Swaps in a minibinder against a DUF4279 protein

The target is the DUF4279 domain-containing protein from Ralstonia solanacearum.

Target sequence: MEGINNRMRISLTLSVRGDLLDPDQITTVLGVMPHVSRKKGELRVTGGGKEIVSRTGVWEWWSRDASEKFTLDEHVERIRHAFKDTQHLLSKLPGADTAWIDIHIVEGDGTYEVPSVSFVTSHRALLALSQLGLPLEVTIDVVPIDGERGADAGHQQP

Starting binder sequence: MSDLSEEFVEDFKKYLKKYGIDIAFAYFSKAILRIFFGDDDDEDEEEIEEIVEEELEKLYRKVQ

Backbone model:
Amino acid sequence: MEGINNRMRISLTLSVRGDLLDPDQITTVLGVMPHVSRKKGELRVTGGGKEIVSRTGVWEWWSRDASEKFTLDEHVERIRHAFKDTQHLLSKLPGADTAWIDIHIVEGDGTYEVPSVSFVTSHRALLALSQLGLPLEVTIDVVPIDGERGADAGHQQP
Amino acid sequence: MSDLSEEFVEDFKKYLKKYGIDIAFAYFSKAILRIFFGDDDDEDEEEIEEIVEEELEKLYRKVQ
């Protein structure tokens, strides 16, 4: 009934990294609260007690499926809206060494084989992404049939 | 996992209930990786993936 995108789950991330990045300054410049913010050198401890030192500053904002599933176009509209007054600044943020958009797609539910993945986006969404002035990364994960976990499949990432 | 926001935990719980463990782990693994490690050059990808899986399993047990 529904199109091929009915079973995929999508998230979209704006990621900003830099050795001199001050995440609080980025929040002020953009007027948008991040989901992840760290300065270079910030220490974190995992639940297992391992210490992780941030090798660079990080500022990230996410659009995730939550209580409702969004199409790719809807995720793009969410980032367009969130940064509508500041989109021209994303490619030149103070202290940023790099910035990019990541689209993460998860396909399948473990009950059937997924031979291929395809998705549709509109010309309007492509224009909106282009106007952010950032590189685009697309990451696709496929859930294997019959409950085989993706734990060993961490090597799927580029 | 006191470092994870209430919103993040609730999103994971809803995903887990609606779509099952395999989809929830796949969807949230990249977010967990970014929260704890980022995309920076890492010396031991196998250890990183083990830690990500451990954090996802802790999150799973927390929301049961």

Every structure here, and every verdict on whether binding rises, falls or holds, is computed rather than measured.

1. Do p.Ile35Leu and p.Glu55Met make this binder stickier to the target? No, it is predicted to be less sticky, so the start remains the running best. Binder Ile35, in helix 2, rests on target Trp62, and binder Glu55, in helix 3, hydrogen-bonds to the backbone of target Gly47. The mutant cannot be placed reliably, but leucine may fit the ring less well, and methionine is a poor hydrogen-bond partner.

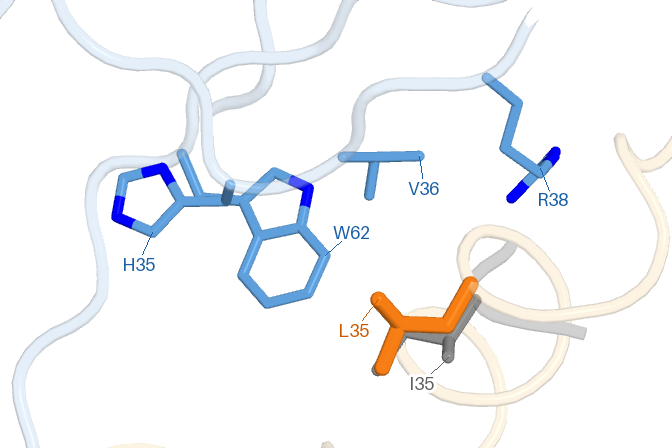
Binder swap p.Ile35Leu near target Arg38 and Trp62, with the old side chain gray, the new one orange and target residues blue. The close-ups each come from a single predicted structure, whose polar contacts are dashed; some don't hold up in repeat predictions, and the text doesn't count them.

2. How would p.Ala26Lys and p.Asp39Tyr change the interaction? They are expected to weaken it, and are dropped. Binder Ala26, in helix 2, sits against target Val106, while the binder's loop residue Asp39 only grazes the target. No trustworthy complex emerges, though a long, charged lysine plausibly suits that nonpolar spot poorly.

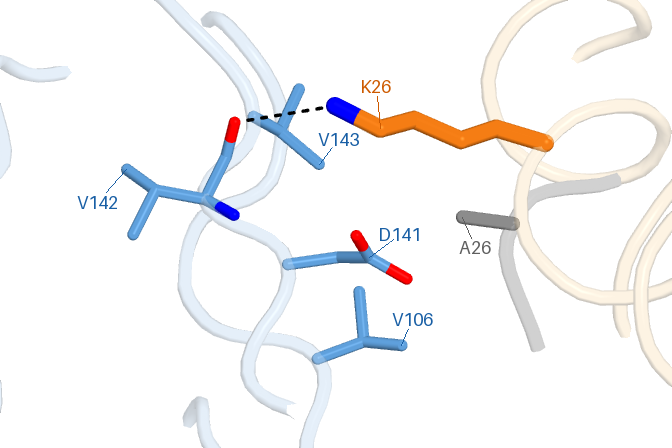
Binder swap p.Ala26Lys near target Val106, Asp141 and Val143.

3. Do p.Lys14Glu and p.Arg34Ser leave binding unchanged? No, predicted binding goes up, and both are kept. Binder position 14, in helix 1, hardly reaches the target either way. In helix 2, binder Arg34 forms salt bridges with target Glu60 and Asp102 but lies near the positive target Arg17. Serine gives up those bridges and hydrogen-bonds to Glu60, while the backbone of binder Phe37 gains a bond to target Arg38. Less bulk and repulsion may let this segment settle.

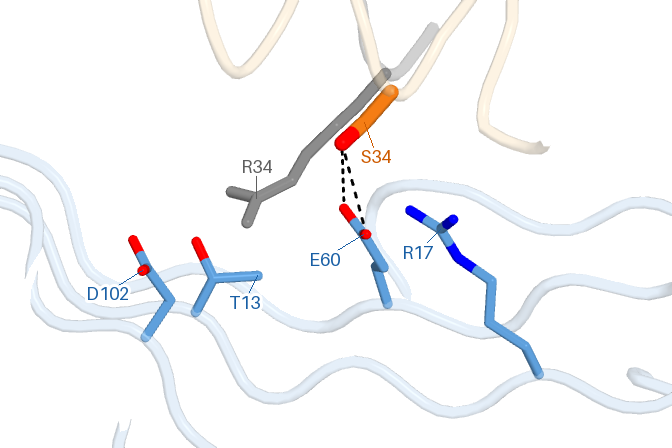
Binder swap p.Arg34Ser among target Thr13, Arg17, Glu60 and Asp102.

4. Should p.Ser34Leu and p.Ile35Leu go into the affinity-maturation round? No; they seem to undermine modelled binding badly, leaving no dependable pose. Leucine cannot reproduce the side-chain hydrogen bond from binder Ser34 to target Glu60, and the neighboring swap again alters the shape offered to target Trp62. Neither is kept.

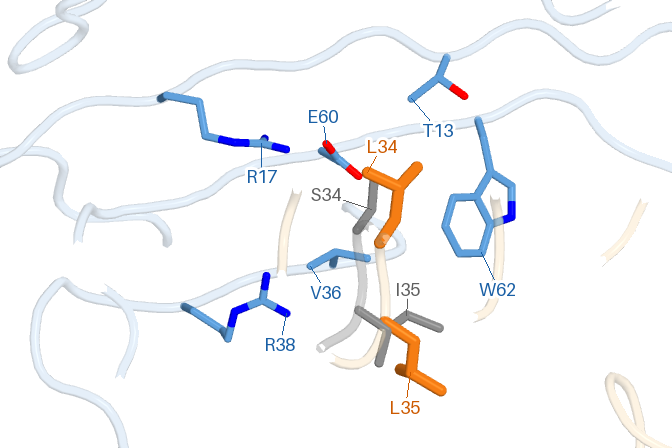
Binder swaps p.Ser34Leu and p.Ile35Leu near target Arg38, Glu60 and Trp62.

5. Would the mutant with p.Tyr19Asp and p.Glu43Tyr be preferred over the running best? Yes, it is predicted to bind better, and it takes over. In helix 1, binder position 19 goes from leaning on target Arg9 to forming salt bridges with target Arg9 and Lys69. In the loop, binder position 43 trades a salt bridge with target Arg55 for packing on target Ile52. Charge pairing, nonpolar contact or both could explain the gain.

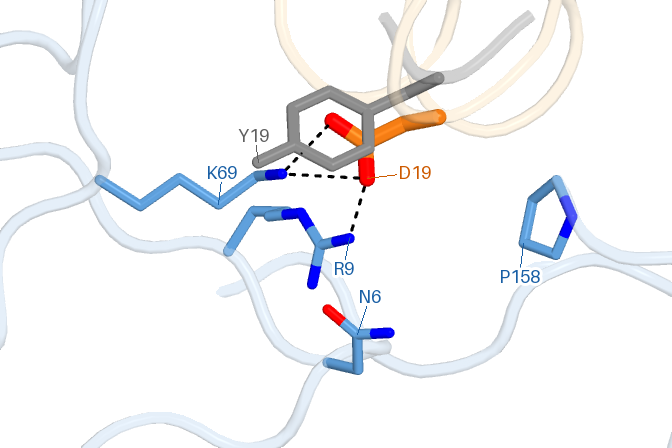
Binder swap p.Tyr19Asp beside target Arg9 and Lys69.

6. Is p.Ala26Asn with p.Ala31Val an upgrade? No, a steep predicted downgrade, so both are discarded. These helix 2 positions still touch target Val106 and Trp62, respectively, but binder Phe8 loses its contact with Trp62, and binder Tyr27 its backbone bond to target Arg64. Asparagine may be too polar for its neighbor, and valine, branched next to the backbone, may sit awkwardly in the helix.

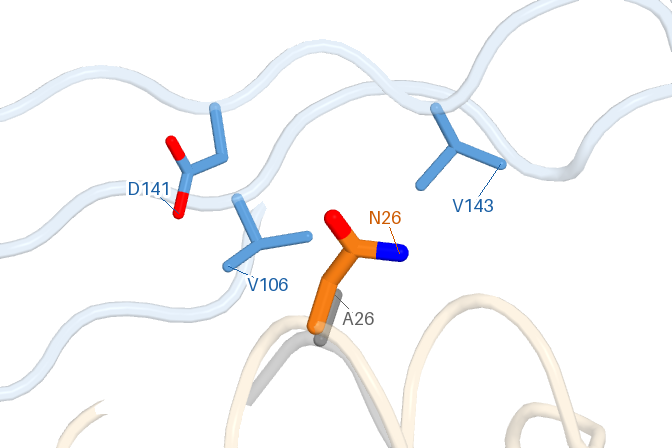
Binder swap p.Ala26Asn near target Val106, Asp141 and Val143.

7. Do p.Asp19Ile and p.Tyr43Asp make the binder stickier? No, it is computed to be far less sticky, and the running best stands. The mutant's placement is uncertain. Still, isoleucine cannot form the salt bridges from binder Asp19 to target Arg9 and Lys69, and aspartate offers target Ile52 little of tyrosine's nonpolar surface.

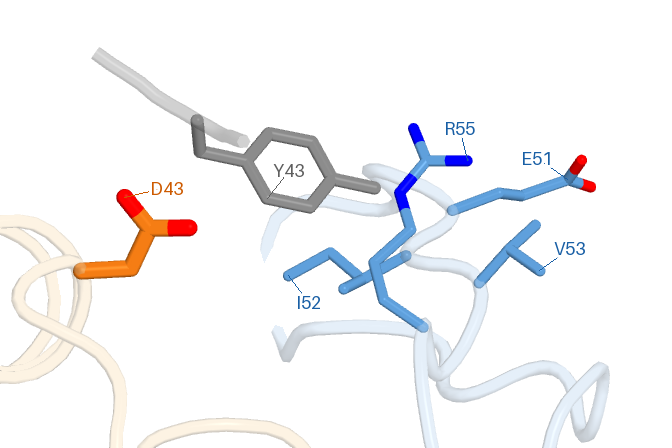
Binder swap p.Tyr43Asp near target Ile52 and Arg55, with the mutant laid onto the earlier design's pose.

8. How would p.Lys18Glu and p.Asp39Pro change the interaction? They are predicted to weaken it, and neither stays. Binder position 18, in helix 1, exchanges a hydrogen bond to the backbone of target Ser67 for a salt bridge with target Arg9. Proline presses on target Arg17 and Trp100, which binder Asp39 only brushes. These gains do not explain the decline; perhaps proline constrains the loop unfavorably.

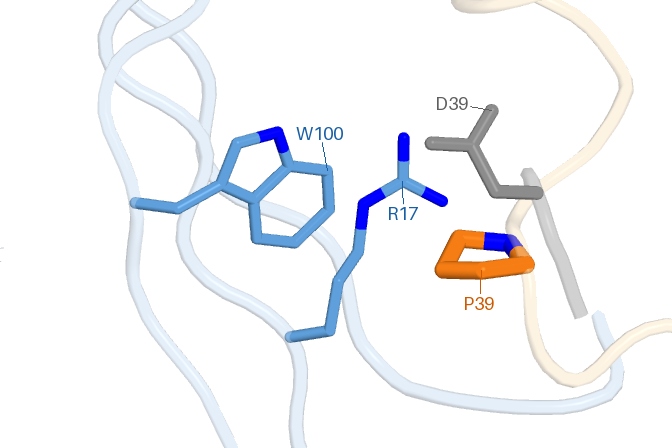
Binder swap p.Asp39Pro beside target Arg17 and Trp100.

9. Do p.Tyr15Phe and p.Lys30Tyr leave binding unchanged? No, predicted binding drops sharply, and both are dropped. Binder Tyr15, in helix 1, hydrogen-bonds to target Asp65, and binder Lys30, in helix 2, pairs with target Asp102. The swaps remove the hydroxyl and the charge, but without a reliable structure neither loss can be singled out.

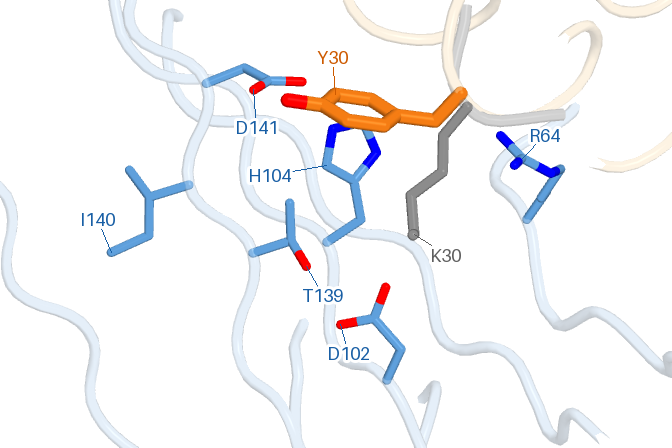
Binder swap p.Lys30Tyr near target Asp102 and His104, with the mutant laid onto the earlier design's pose.

10. Should p.Tyr15Met and p.Asp41Gly go into the affinity-maturation round? They are optional; modelled binding seems unaffected, and the running best stays. Binder Met15 keeps the contact with target Arg9 but lets go of target Asp65 and Lys69. In the loop, glycine loses only a glancing touch on target Arg55. The tyrosine's hydrogen bond thus looks dispensable, which casts suspicion on p.Lys30Tyr in the previous mutant.

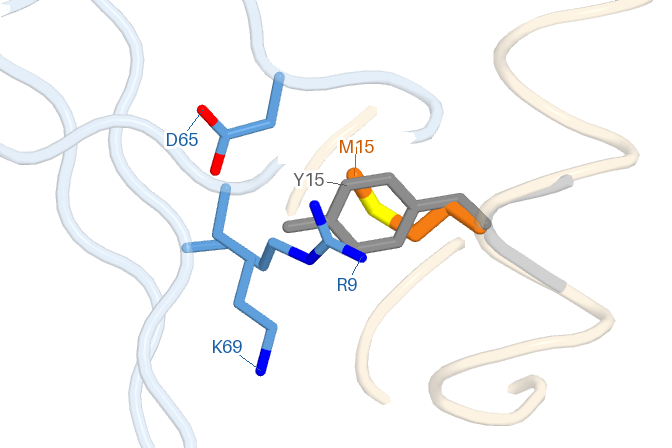
Binder swap p.Tyr15Met near target Arg9, Asp65 and Lys69.

11. Would the mutant with p.Ile21Leu and p.Ala31Val be preferred? No; the running best is predicted to bind better, and remains. Binder position 21, in helix 2, makes no lasting target contact with either side chain. Binder Val31 still meets target Trp62, but binder Tyr27 again loses its backbone bond to target Arg64. Valine is the likelier culprit, having now appeared in two weaker mutants.

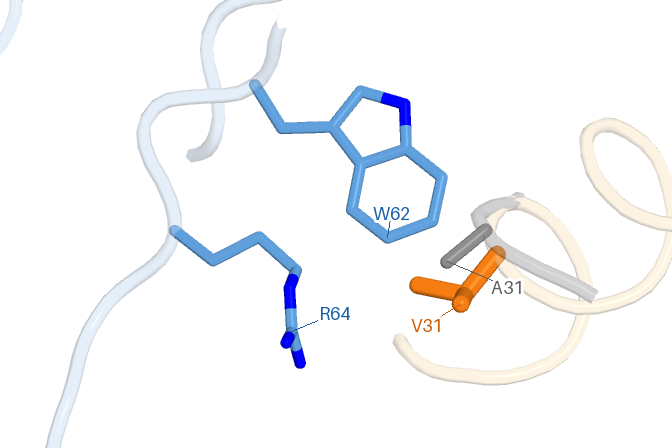
Binder swap p.Ala31Val beside target Trp62 and Arg64.

12. Is p.Tyr27Phe with p.Ile51Val an upgrade? No, a large computed downgrade, and it is set aside. In helix 2, binder Phe27 still lies across target Arg9, Ile10 and Ser11, but lacks the hydroxyl that bonds to the backbones of target Ile10 and Asp65. In helix 3, the shorter binder Val51 keeps target Thr46 and Lys50 but loses Ile52. The missing hydroxyl probably matters more, though it is not tested alone.

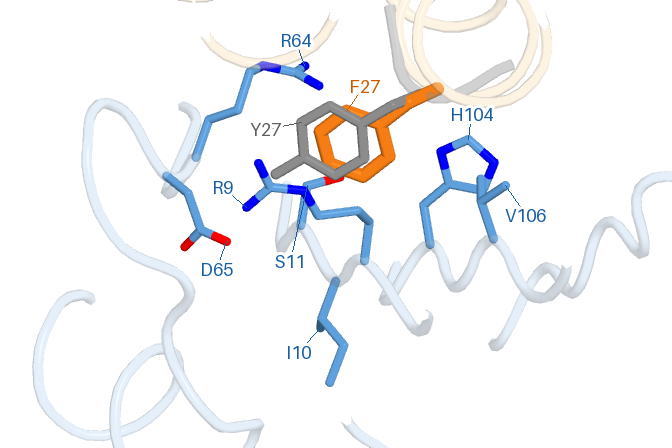
Binder swap p.Tyr27Phe among target Arg9, Ile10, Ser11 and Asp65.

13. Do p.Asp22Asn and p.Ala31Phe make the binder stickier? Yes, it is predicted to be stickier, and both helix 2 swaps carry forward. Binder Asn22 gives up a salt bridge with target Arg149, but escapes repulsion from target Asp146 and hydrogen-bonds to the backbone of target Asp109. Binder Phe31 reaches target Ser11 and Arg64 as well as Trp62. There is apparently room for a flat ring, so any trouble with valine is more likely shape than size.

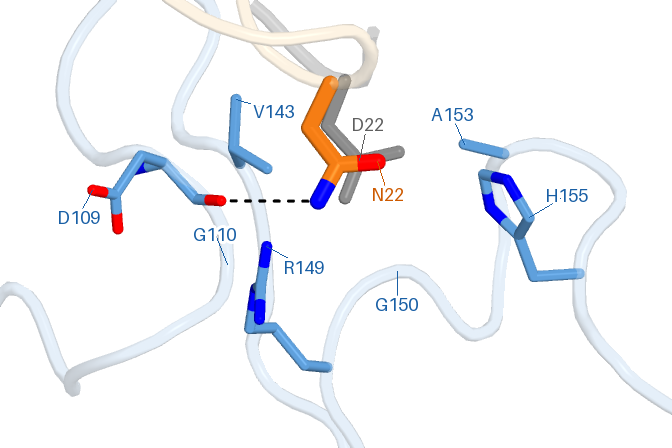
Binder swap p.Asp22Asn near target Asp109, Val143 and Arg149.

14. How would p.Asp40Thr and p.Glu53Gln change the interaction? As modelled, they likely wouldn't change it, and neither is adopted. Binder loop position 40 loses its contact with target Arg55, while binder position 53, in helix 3, has no steady partner before or after. Both seem peripheral.

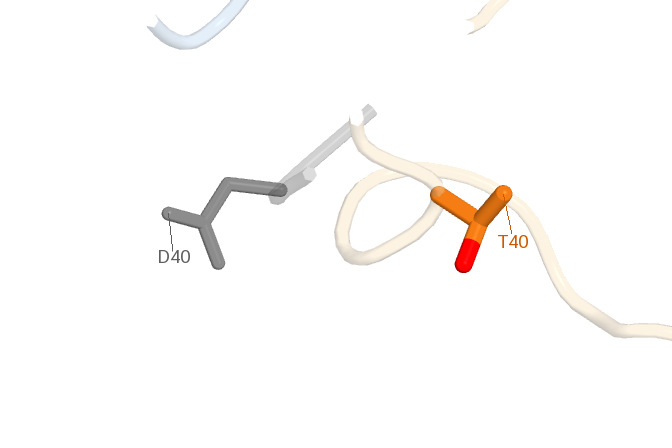
Binder swap p.Asp40Thr, with the old binder laid onto the new pose and no target residue close enough to draw.

15. Do p.Tyr15Met and p.Lys58Leu leave binding unchanged? No, predicted binding goes up, giving a new running best. Binder Met15 again keeps target Arg9 and releases Asp65. In helix 3, binder Leu58 rests on target Gly47 as lysine does, and nearby binder Glu55 gains hydrogen bonds to target Thr46 and the Gly48 backbone. Since the earlier methionine mutant is neutral, leucine may be helping to seat this helix, although the backgrounds differ.

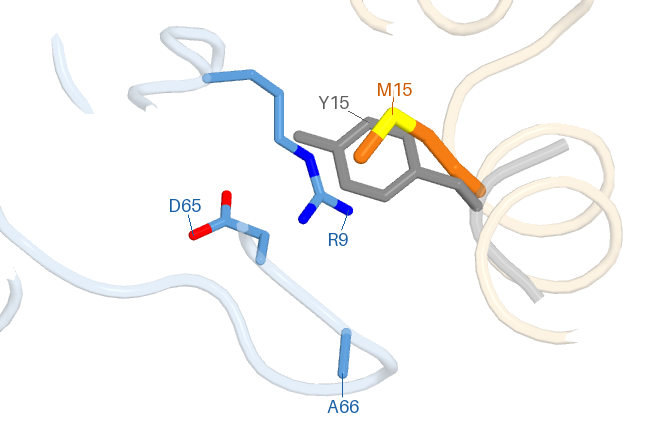
Binder swap p.Tyr15Met near target Arg9, Asp65 and Ala66.

16. Should p.Ile35Tyr and p.Glu55His go into the affinity-maturation round? No; they seem to undermine predicted binding, and are left out. Binder Tyr35 retains its backbone bonds but leans on target Arg44 instead of Trp62. Binder His55 still bonds to target Gly47 but loses Thr46 and Gly48. Either loss could account for the decline.

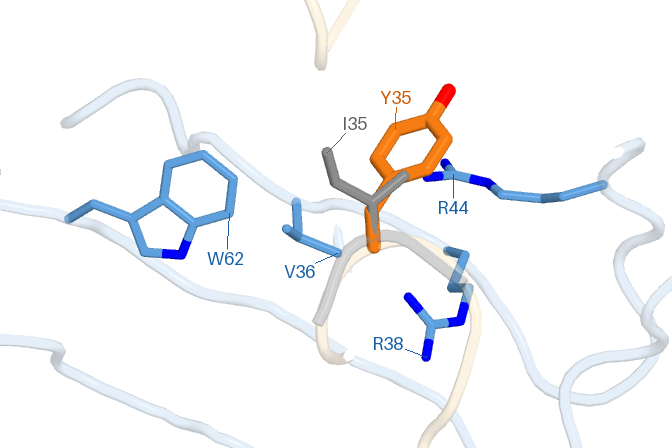
Binder swap p.Ile35Tyr near target Arg38, Arg44 and Trp62.

The overall best is mutant 15, predicted to bind far better than the start. It carries p.Lys14Glu, p.Tyr15Met, p.Tyr19Asp, p.Asp22Asn, p.Ala31Phe, p.Arg34Ser, p.Glu43Tyr and p.Lys58Leu.

Final binder sequence: MSDLSEEFVEDFKEMLKKDGINIAFAYFSKFILSIFFGDDDDYDEEEIEEIVEEELELLYRKVQ

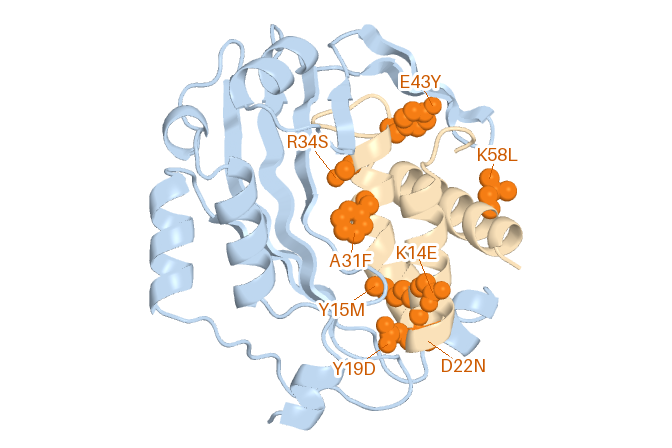
The whole final complex, with the target pale blue, the binder pale orange and side chains that differ from the start as orange spheres.

What does this target want from a binder? The swaps come in pairs, so preferences at single positions are inferences. The predictions favor a helix 2 that lies on the target's strands, with binder Tyr27 bonding to the target backbone, and binder Phe31 and Ile35 covering target Trp62. Around these, they favor a small nonpolar residue at binder position 26 against target Val106, a positive one at 30 for target Asp102, a small polar one at 34 for target Glu60, and a neutral hydrogen-bonding one at 22.

On the flanks, they favor an acid at binder position 19 for target Arg9, tyrosine at 43, and binder Ile51, Glu55 and Leu58 along the target stretch from Thr46 to Lys50. Methionine suffices at binder position 15. The predictions argue against lysine or asparagine at binder position 26, valine at 31, bulk at 34, replacing Ile35 or Glu55, and removing the Tyr27 hydroxyl or the Lys30 charge.